The target is a YbaK/aminoacyl-tRNA synthetase-associated domain-containing protein.

Target sequence: MANLSQIRQYLQKNKIKHKVSDLGGEVYKVEDVIKVGVNPDEILKTLIVRSNVKEGLEFKDKYFAFVLRGKDRVDFKKVRRLLGDPSTSLRPSALRLRLEEVNCELARADEVKKVAGVPVGAVCPILLDIPIYIDKSAIDLKHINMGSGDLTKELEMDFADLLLAIGKYEVADLTQ

Starting minibinder sequence: GEEELEELERELAELAAEMARKHGIEVTDEDIEAARQVIKAFRKKKGEPPDLKSAFILFLRNLPAQ

This is the structural model for those sequences.
Amino acid sequence: MANLSQIRQYLQKNKIKHKVSDLGGEVYKVEDVIKVGVNPDEILKTLIVRSNVKEGLEFKDKYFAFVLRGKDRVDFKKVRRLLGDPSTSLRPSALRLRLEEVNCELARADEVKKVAGVPVGAVCPILLDIPIYIDKSAIDLKHINMGSGDLTKELEMDFADLLLAIGKYEVADLTQ
Amino acid sequence: GEEELEELERELAELAAEMARKHGIEVTDEDIEAARQVIKAFRKKKGEPPDLKSAFILFLRNLPAQ
């Protein structure tokens, strides 16, 4: 698990183009929305999901990172299908489970802190030591804005550079 | 005071939700509460609430799963 300082150091060492910026702190009214100019298609989020996995005769809880567009929502029916089928990769010792046997949900805030070392809303997939699935509809993104490991800062980079920085991931259909 | 800041956080969460709806995103009361909590966490860390752009970014980064 890595904080912003470690993420920046990793990106700099590997010469991966990126920008870290402060999120602002002024209050705006609704009419200022047009002036803000946020494109939801450039917002990427990383959600931590807890799911049971069968190892031998026991079920154990494991954590997974799902990277998707901020405007999209995880479809847990698709996720249960993905995580219950060992043929879908990234699950090193998973056995096939029936759909009703897969119990998965968003990790609680304390679990996110334990697994990713950062608060909810700050999760960055770079240097995250759990299986990473990237939603298929996110692969067409060019430039992205995402969690940096620090809730008050954003990390911007080209999507291709993010993939290079993550290194190991699987693309899947995760969203509604 | 703290009560005033909490009311502002609630207002920001509602505004972020309205921005999301203008982009065709369905928003539930649970989404708004999750947004309020992350906006509060931001204020606690930074010493001031996020601006509306940042509140909307935080909203989108924390939109719960179905």

All structures and binding effects described here are computed predictions, not measurements.

Suppose E18D+E26L goes into the starting binder. What happens to binding?

Predicted binding stays put, so the starting design remains the template, the best design so far and the base for the next variant. Binder position 18, in the first helix, makes no lasting target contact with either acidic side chain. Loop position 26 hydrogen bonds to target R73 through its backbone, which leucine can do just as glutamate does.

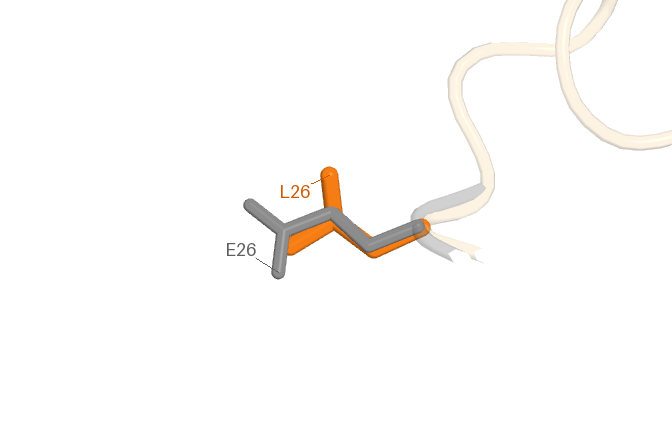
E26L has no target residue near enough to draw; close-ups show the old side chain in gray, the new one in orange and target residues in blue. In every panel, a dashed line is a polar contact in that particular model; the discussion ignores those that don't recur across predictions.

How is binding affected by E48L+S54L?

Negatively, the prediction says, and the variant is dropped. In the template, loop residue E48 has no regular partner, while S54 in the third helix rests against target L23 and hydrogen bonds to the backbone of target G24. The variant cannot be placed reliably on the target, so its contacts are unknown. Leucine may be too bulky at 54, though neither edit is tested alone.

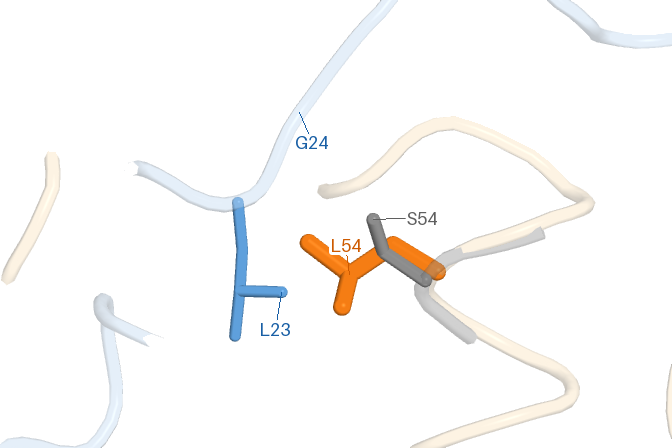
S54L is shown with target L23 and G24.

Is there any binding penalty from L5F+L60M?

None; it is a predicted bonus, and this variant becomes the template. Binder position 5, in the first helix, has no consistent target contact before or after. In the third helix, L60 lies against target P40, I43 and G70, whereas M60 meets I43 and K71. Flexible methionine may fit this patch better. However, binder D51 also gains hydrogen bonds to the backbone of target G25 and V27, binder I57 leaves target V38 and I43, and neither edit can be credited separately.

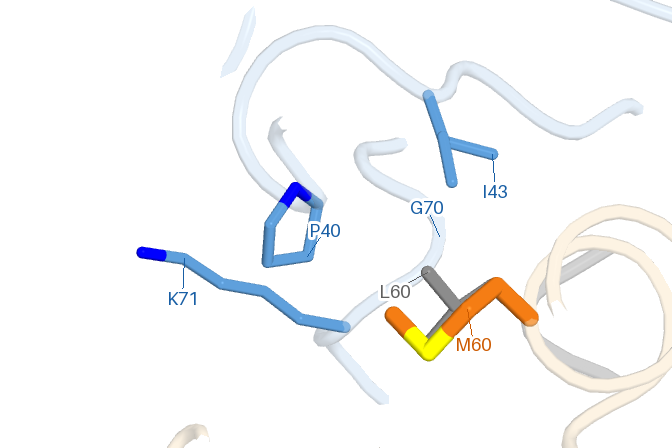
L60M is shown with target P40, I43, G70 and K71.

Is D51S an upgrade over the template for binding?

No, it is a predicted downgrade and is not kept. The binder's loop aspartate nestles against the target loop from G24 to Y28, hydrogen bonding to the backbone of G25, E26 and V27. Serine only grazes target L23 and E26, and neighboring binder L52 loses its backbone hydrogen bond with target V27. A carboxylate can engage several backbone amides at once, and losing that network probably explains the cost.

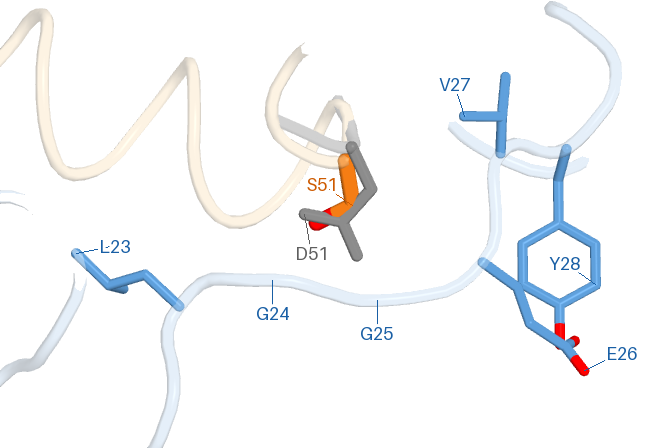
D51S is shown with the target stretch from L23 to Y28.

What happens to binding if P64Y+Q66M is introduced?

Computed binding decreases, so the template stands. In the binder's tail, Y64 keeps proline's backbone hydrogen bond to target R73 and adds hydrophobic contact with target L47, L106 and V120. Meanwhile, M66 gives up the contacts glutamine makes with target R73 and Q176. That loss may outweigh the new packing, or the ring may sit poorly; the paired edits leave this open.

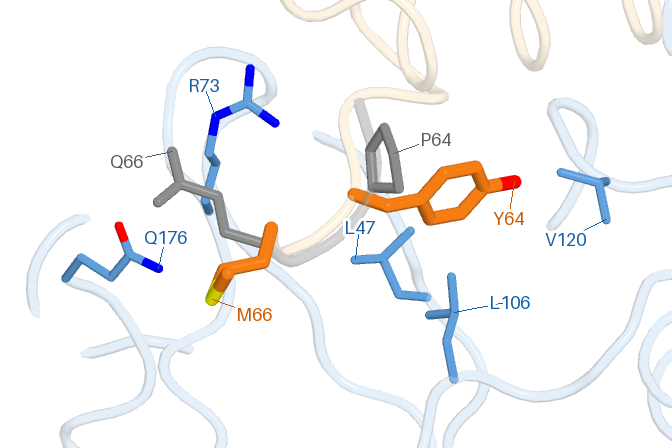
P64Y+Q66M is shown with target L47, R73, L106, V120 and Q176.

How does E26D+F56L affect binding?

Negatively, as modelled, and neither edit is retained. Binder D26 preserves the backbone hydrogen bond to target R73, and L56 in the third helix touches target V38 as phenylalanine does. The edited sites therefore offer little explanation. Farther away, binder D51 loses hydrogen bonds to the backbone of target G25 and V27, which suggests a less favorable seating of the binder.

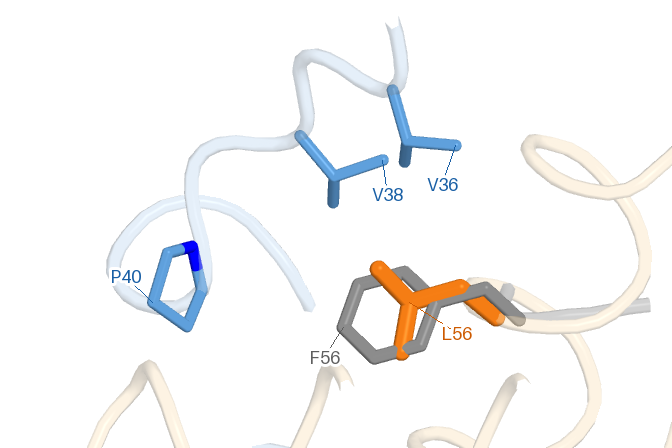
F56L is shown with target V36, V38 and P40.

Does D51S+P64G carry a binding penalty?

No, it brings a predicted bonus, and both edits enter the template. Binder S51 again gives up aspartate's hydrogen bonds, keeping contact with target G25. G64 loses the backbone bond to target R73 and only brushes that residue, L47 and L106. Elsewhere, binder L15 gains contact with target V30 and V33, and binder M19 with target V36. Since D51S alone fares worse, P64G makes the difference in this pairing, perhaps because a looser tail lets the first helix settle closer.

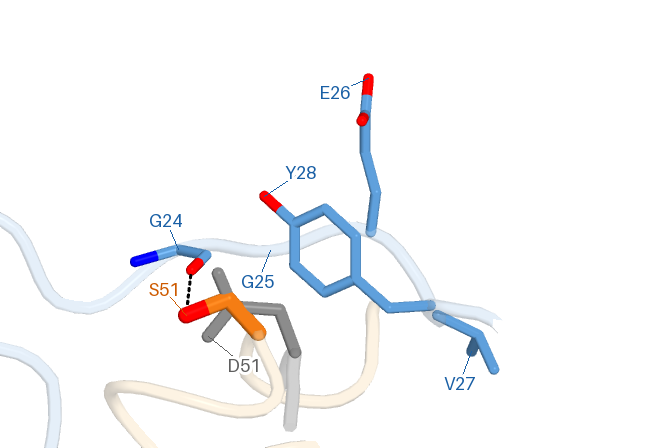
D51S is shown with the target stretch from G24 to Y28.

For binding, is K22E+N62Y an upgrade on the template?

No, it is computed to be a downgrade and is set aside. Binder position 22, in the first helix, has no stable target partner with either charge. At the end of the third helix, N62 touches target V120, and tyrosine reaches G121 as well. These contacts do not explain the decline, and either edit could be responsible.

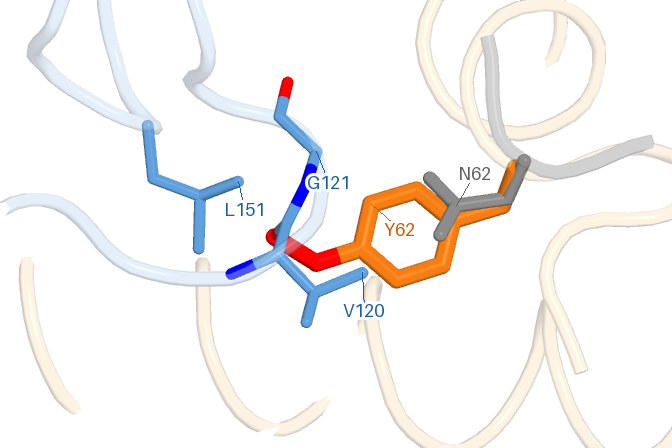
N62Y is shown with target V120, G121 and L151.

Suppose S54G is introduced. What does binding do?

Predicted binding increases, and S54G joins the template. Serine leans on target L23, while glycine hardly reaches it. In exchange, binder L58 now packs against L23, and binder S51 hydrogen bonds to that target residue's backbone, although binder L15 loses target V30 and V33. Removing the side chain seems to let the third helix and the loop before it approach more closely. That would also fit the poor showing of the variant with leucine here.

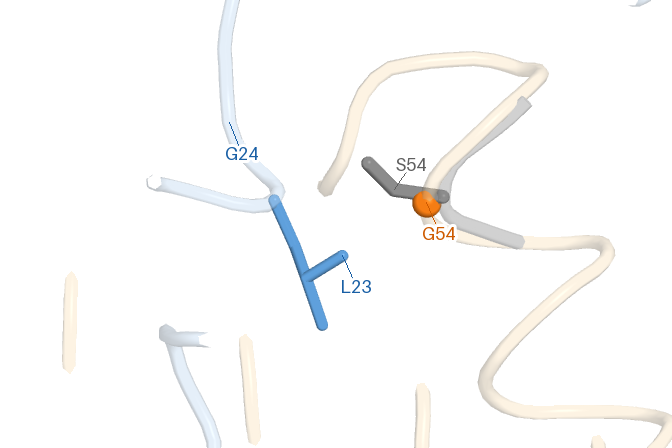
S54G is shown with target L23 and G24.

How is binding affected by L63W?

Negatively, by prediction, so leucine stays. In the binder's tail, L63 lies against target K71 and R73 while its backbone hydrogen bonds to target K45. Tryptophan keeps all this, touches target D72 and bonds to the backbone of target G70. However, target R73 loses its salt bridge with binder D31 and its hydrogen bond with the backbone of binder E26. The large ring may disturb the arrangement around that arginine.

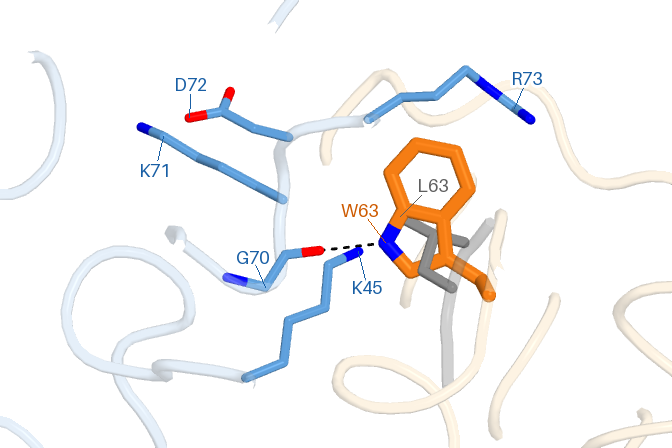
L63W is shown with target K45, G70, K71, D72 and R73.

Any binding penalty from A41F?

None is predicted, and no bonus either, so the template is unchanged. Alanine in the binder's second helix just skims target L151. Phenylalanine sits against both L151 and target P119, reasonable nonpolar partners for a ring. Binder I57 loses contact with target L23, however, which may cancel the gain.

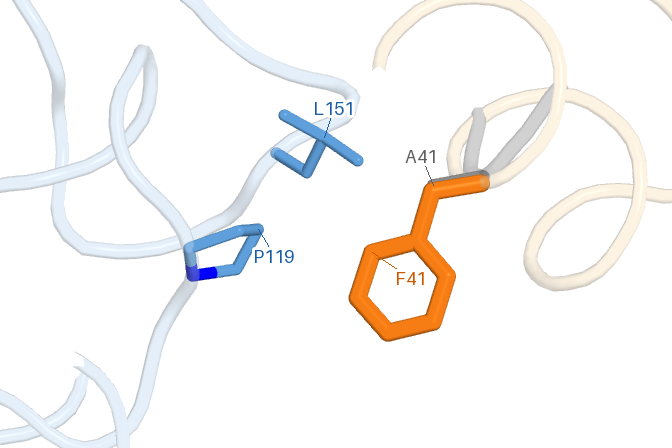
A41F is shown with target P119 and L151.

Is K53W a binding upgrade over the template?

No, it is modelled as a sideways move and is not adopted. Lysine in the binder's third helix touches target V36 and V38, presumably through its hydrocarbon stem, and tryptophan retains only V38. Binder F56 picks up target I43 while binder L52 lets go of target Y28. The ring appears to redistribute hydrophobic contact without improving it.

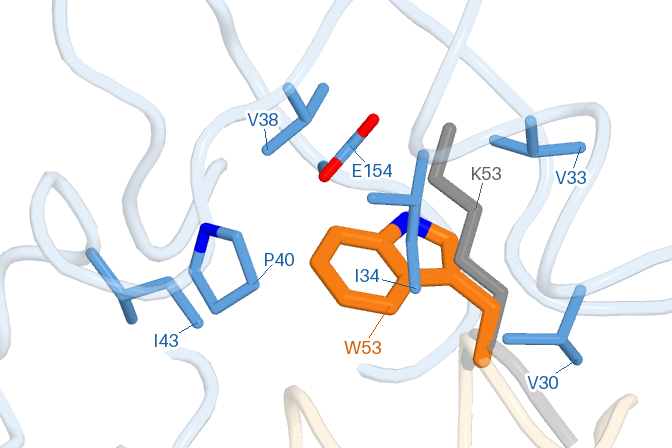
K53W is shown with target residues including V33, V38, P40 and I43.

With H23F+F42S introduced, what happens to binding?

Binding is expected to decrease, and the variant is discarded. Position 23 in the binder's first helix meets target P40 with either ring. The bigger change is in the second helix, where F42 spans target L23, G24, L151 and T152. Serine reaches only L151, though it hydrogen bonds to that residue's backbone. Losing an aromatic bridge between target loops is the likelier cause, but F42S is not tested alone.

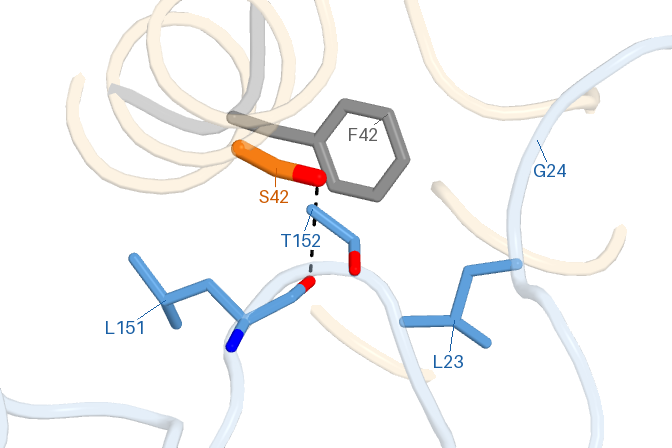
F42S is shown with target L23, G24, L151 and T152.

How does M19Y+L52S affect binding?

It doesn't, really, in the prediction, and the template holds. In the binder's first helix, Y19 trades methionine's contact with target V36 for a hydrogen bond to the backbone of target V38. In the third helix, L52 rests on target Y28 and V36, while serine makes only glancing contact with V27 and Y28. The new bond, along with binder F56 reaching target I43, may offset the lost packing.

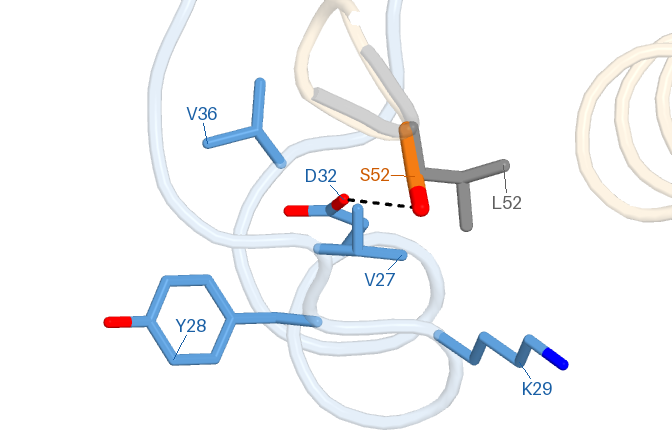
L52S is shown with target V27, Y28, K29, D32 and V36.

Is there a binding penalty for L8I+K45R?

Neither a penalty nor a bonus is predicted, and the edits are left behind. In the binder's second helix, arginine reproduces lysine's salt bridge to target D150 and its contact with target T152, so either positive side chain seems to serve. In the first helix, I8 touches target Y28 more lightly than leucine does, with no evident net cost to the variant.

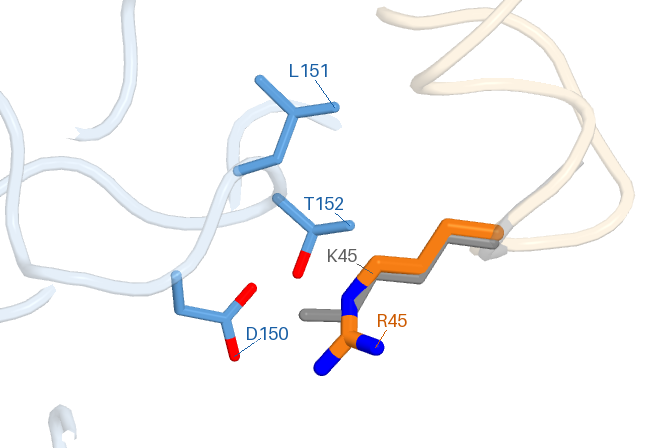
Binder edit K45R is shown with target D150, L151 and T152.

Does L63Y+A65L upgrade the template's binding?

No, the prediction is a downgrade, and neither edit carries forward. Binder Y63 keeps leucine's contacts, adds target D72 and hydrogen bonds to target R73. Farther along the tail, A65 only grazes target L47, L106 and V120, whereas L65 settles against target K45, L47 and L106. Yet, as with L63W, binder E26 loses its backbone bond to R73 and binder L52 leaves target Y28. The repetition points toward aromatic bulk at 63, though A65L may contribute.

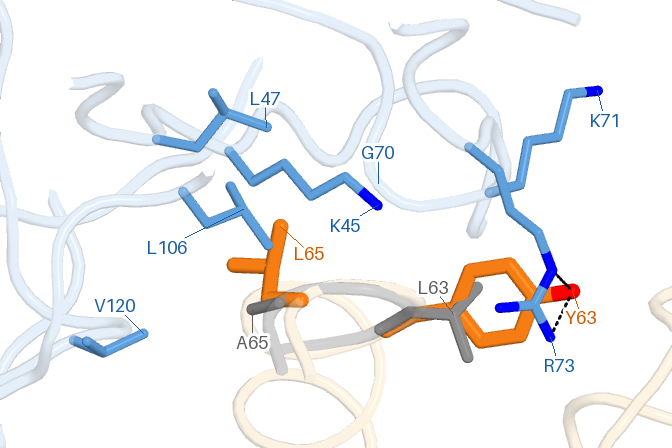
L63Y+A65L is shown with target residues including K45, L47, K71, R73 and L106.

Suppose L63V goes in. What happens to binding?

Computed binding stays put, and the template keeps leucine. Valine preserves the backbone hydrogen bond to target K45 and the contact with target R73, but no longer reaches target K71. Unlike the aromatic replacements, it leaves the binder's other bonds to R73 intact, which may be why it is tolerated.

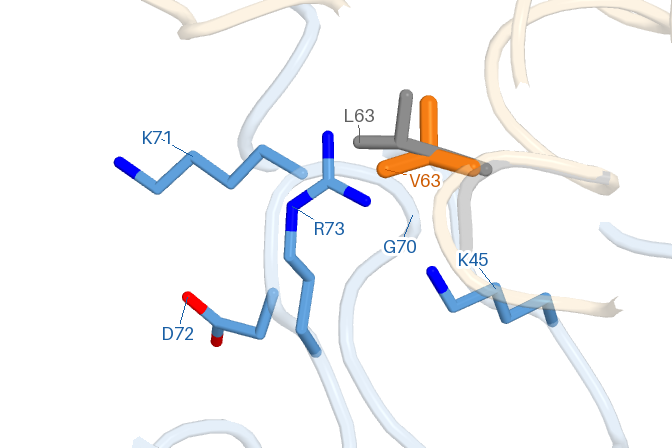
L63V is shown with target K45, G70, K71, D72 and R73.

How is binding affected by D31N+F56V?

Negatively, according to the prediction, so the template remains. In the binder's second helix, neutral N31 reduces aspartate's salt bridge with target R73 to a hydrogen bond. In the third helix, F56 rests on target P40, while the smaller valine touches V38 instead. Either the lost charge pairing or the lost ring could account for the decline.

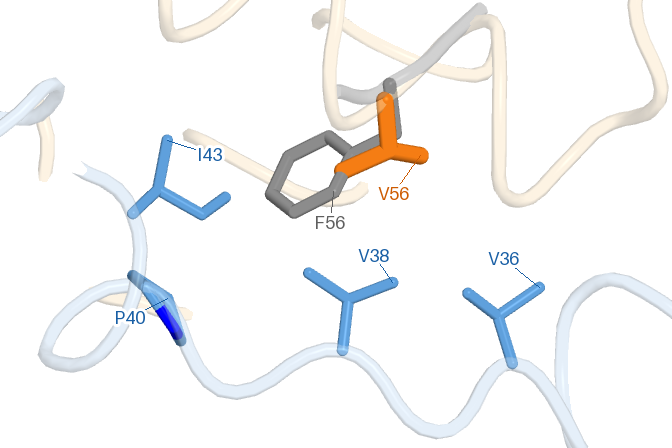
F56V is shown with target V36, V38, P40 and I43.

Which design comes out best overall?

It is the template carrying L5F+D51S+S54G+L60M+P64G. It is predicted to be far better than the starting binder, and its interface is modelled with confidence.

Final sequence: GEEEFEELERELAELAAEMARKHGIEVTDEDIEAARQVIKAFRKKKGEPPSLKGAFILFMRNLGAQ

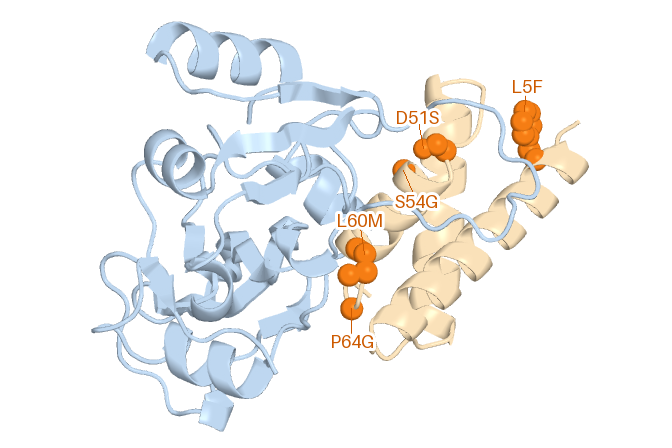
The whole final complex shows the target in pale blue and the binder in pale orange, with side chains that differ from the start as orange spheres.

So what does this target want from a binder?

The predictions favor a closely seated, largely nonpolar third helix. Binder L52, F56, I57, L58 and M60 together cover target L23, Y28, V36, V38, P40 and I43, while binder R61 bonds to the backbone of target G121 and M146. The first helix adds contact with target Y28, V36 and P40. Glycine is favored at binder position 54, apparently to leave room for target L23. Serine at 51 comes out ahead only alongside glycine at 64, and the gain with M60 is seen only together with F5.

On the second helix, the predictions favor phenylalanine at 42 between target L23 and L151, and are consistent with an acid at 31 for target R73 and either lysine or arginine at 45 for target D150. In the tail, they favor a modest aliphatic side chain at 63, leucine or valine.

They argue against aromatic bulk at 63 and, less certainly because the edits come in pairs, against enlarging 54, shrinking the rings at 42 and 56, neutralizing 31 or placing tyrosine at 62 or 64. Larger side chains repeatedly reach more of the target without improving predicted binding, so new contacts need weighing against those they displace, especially around target R73.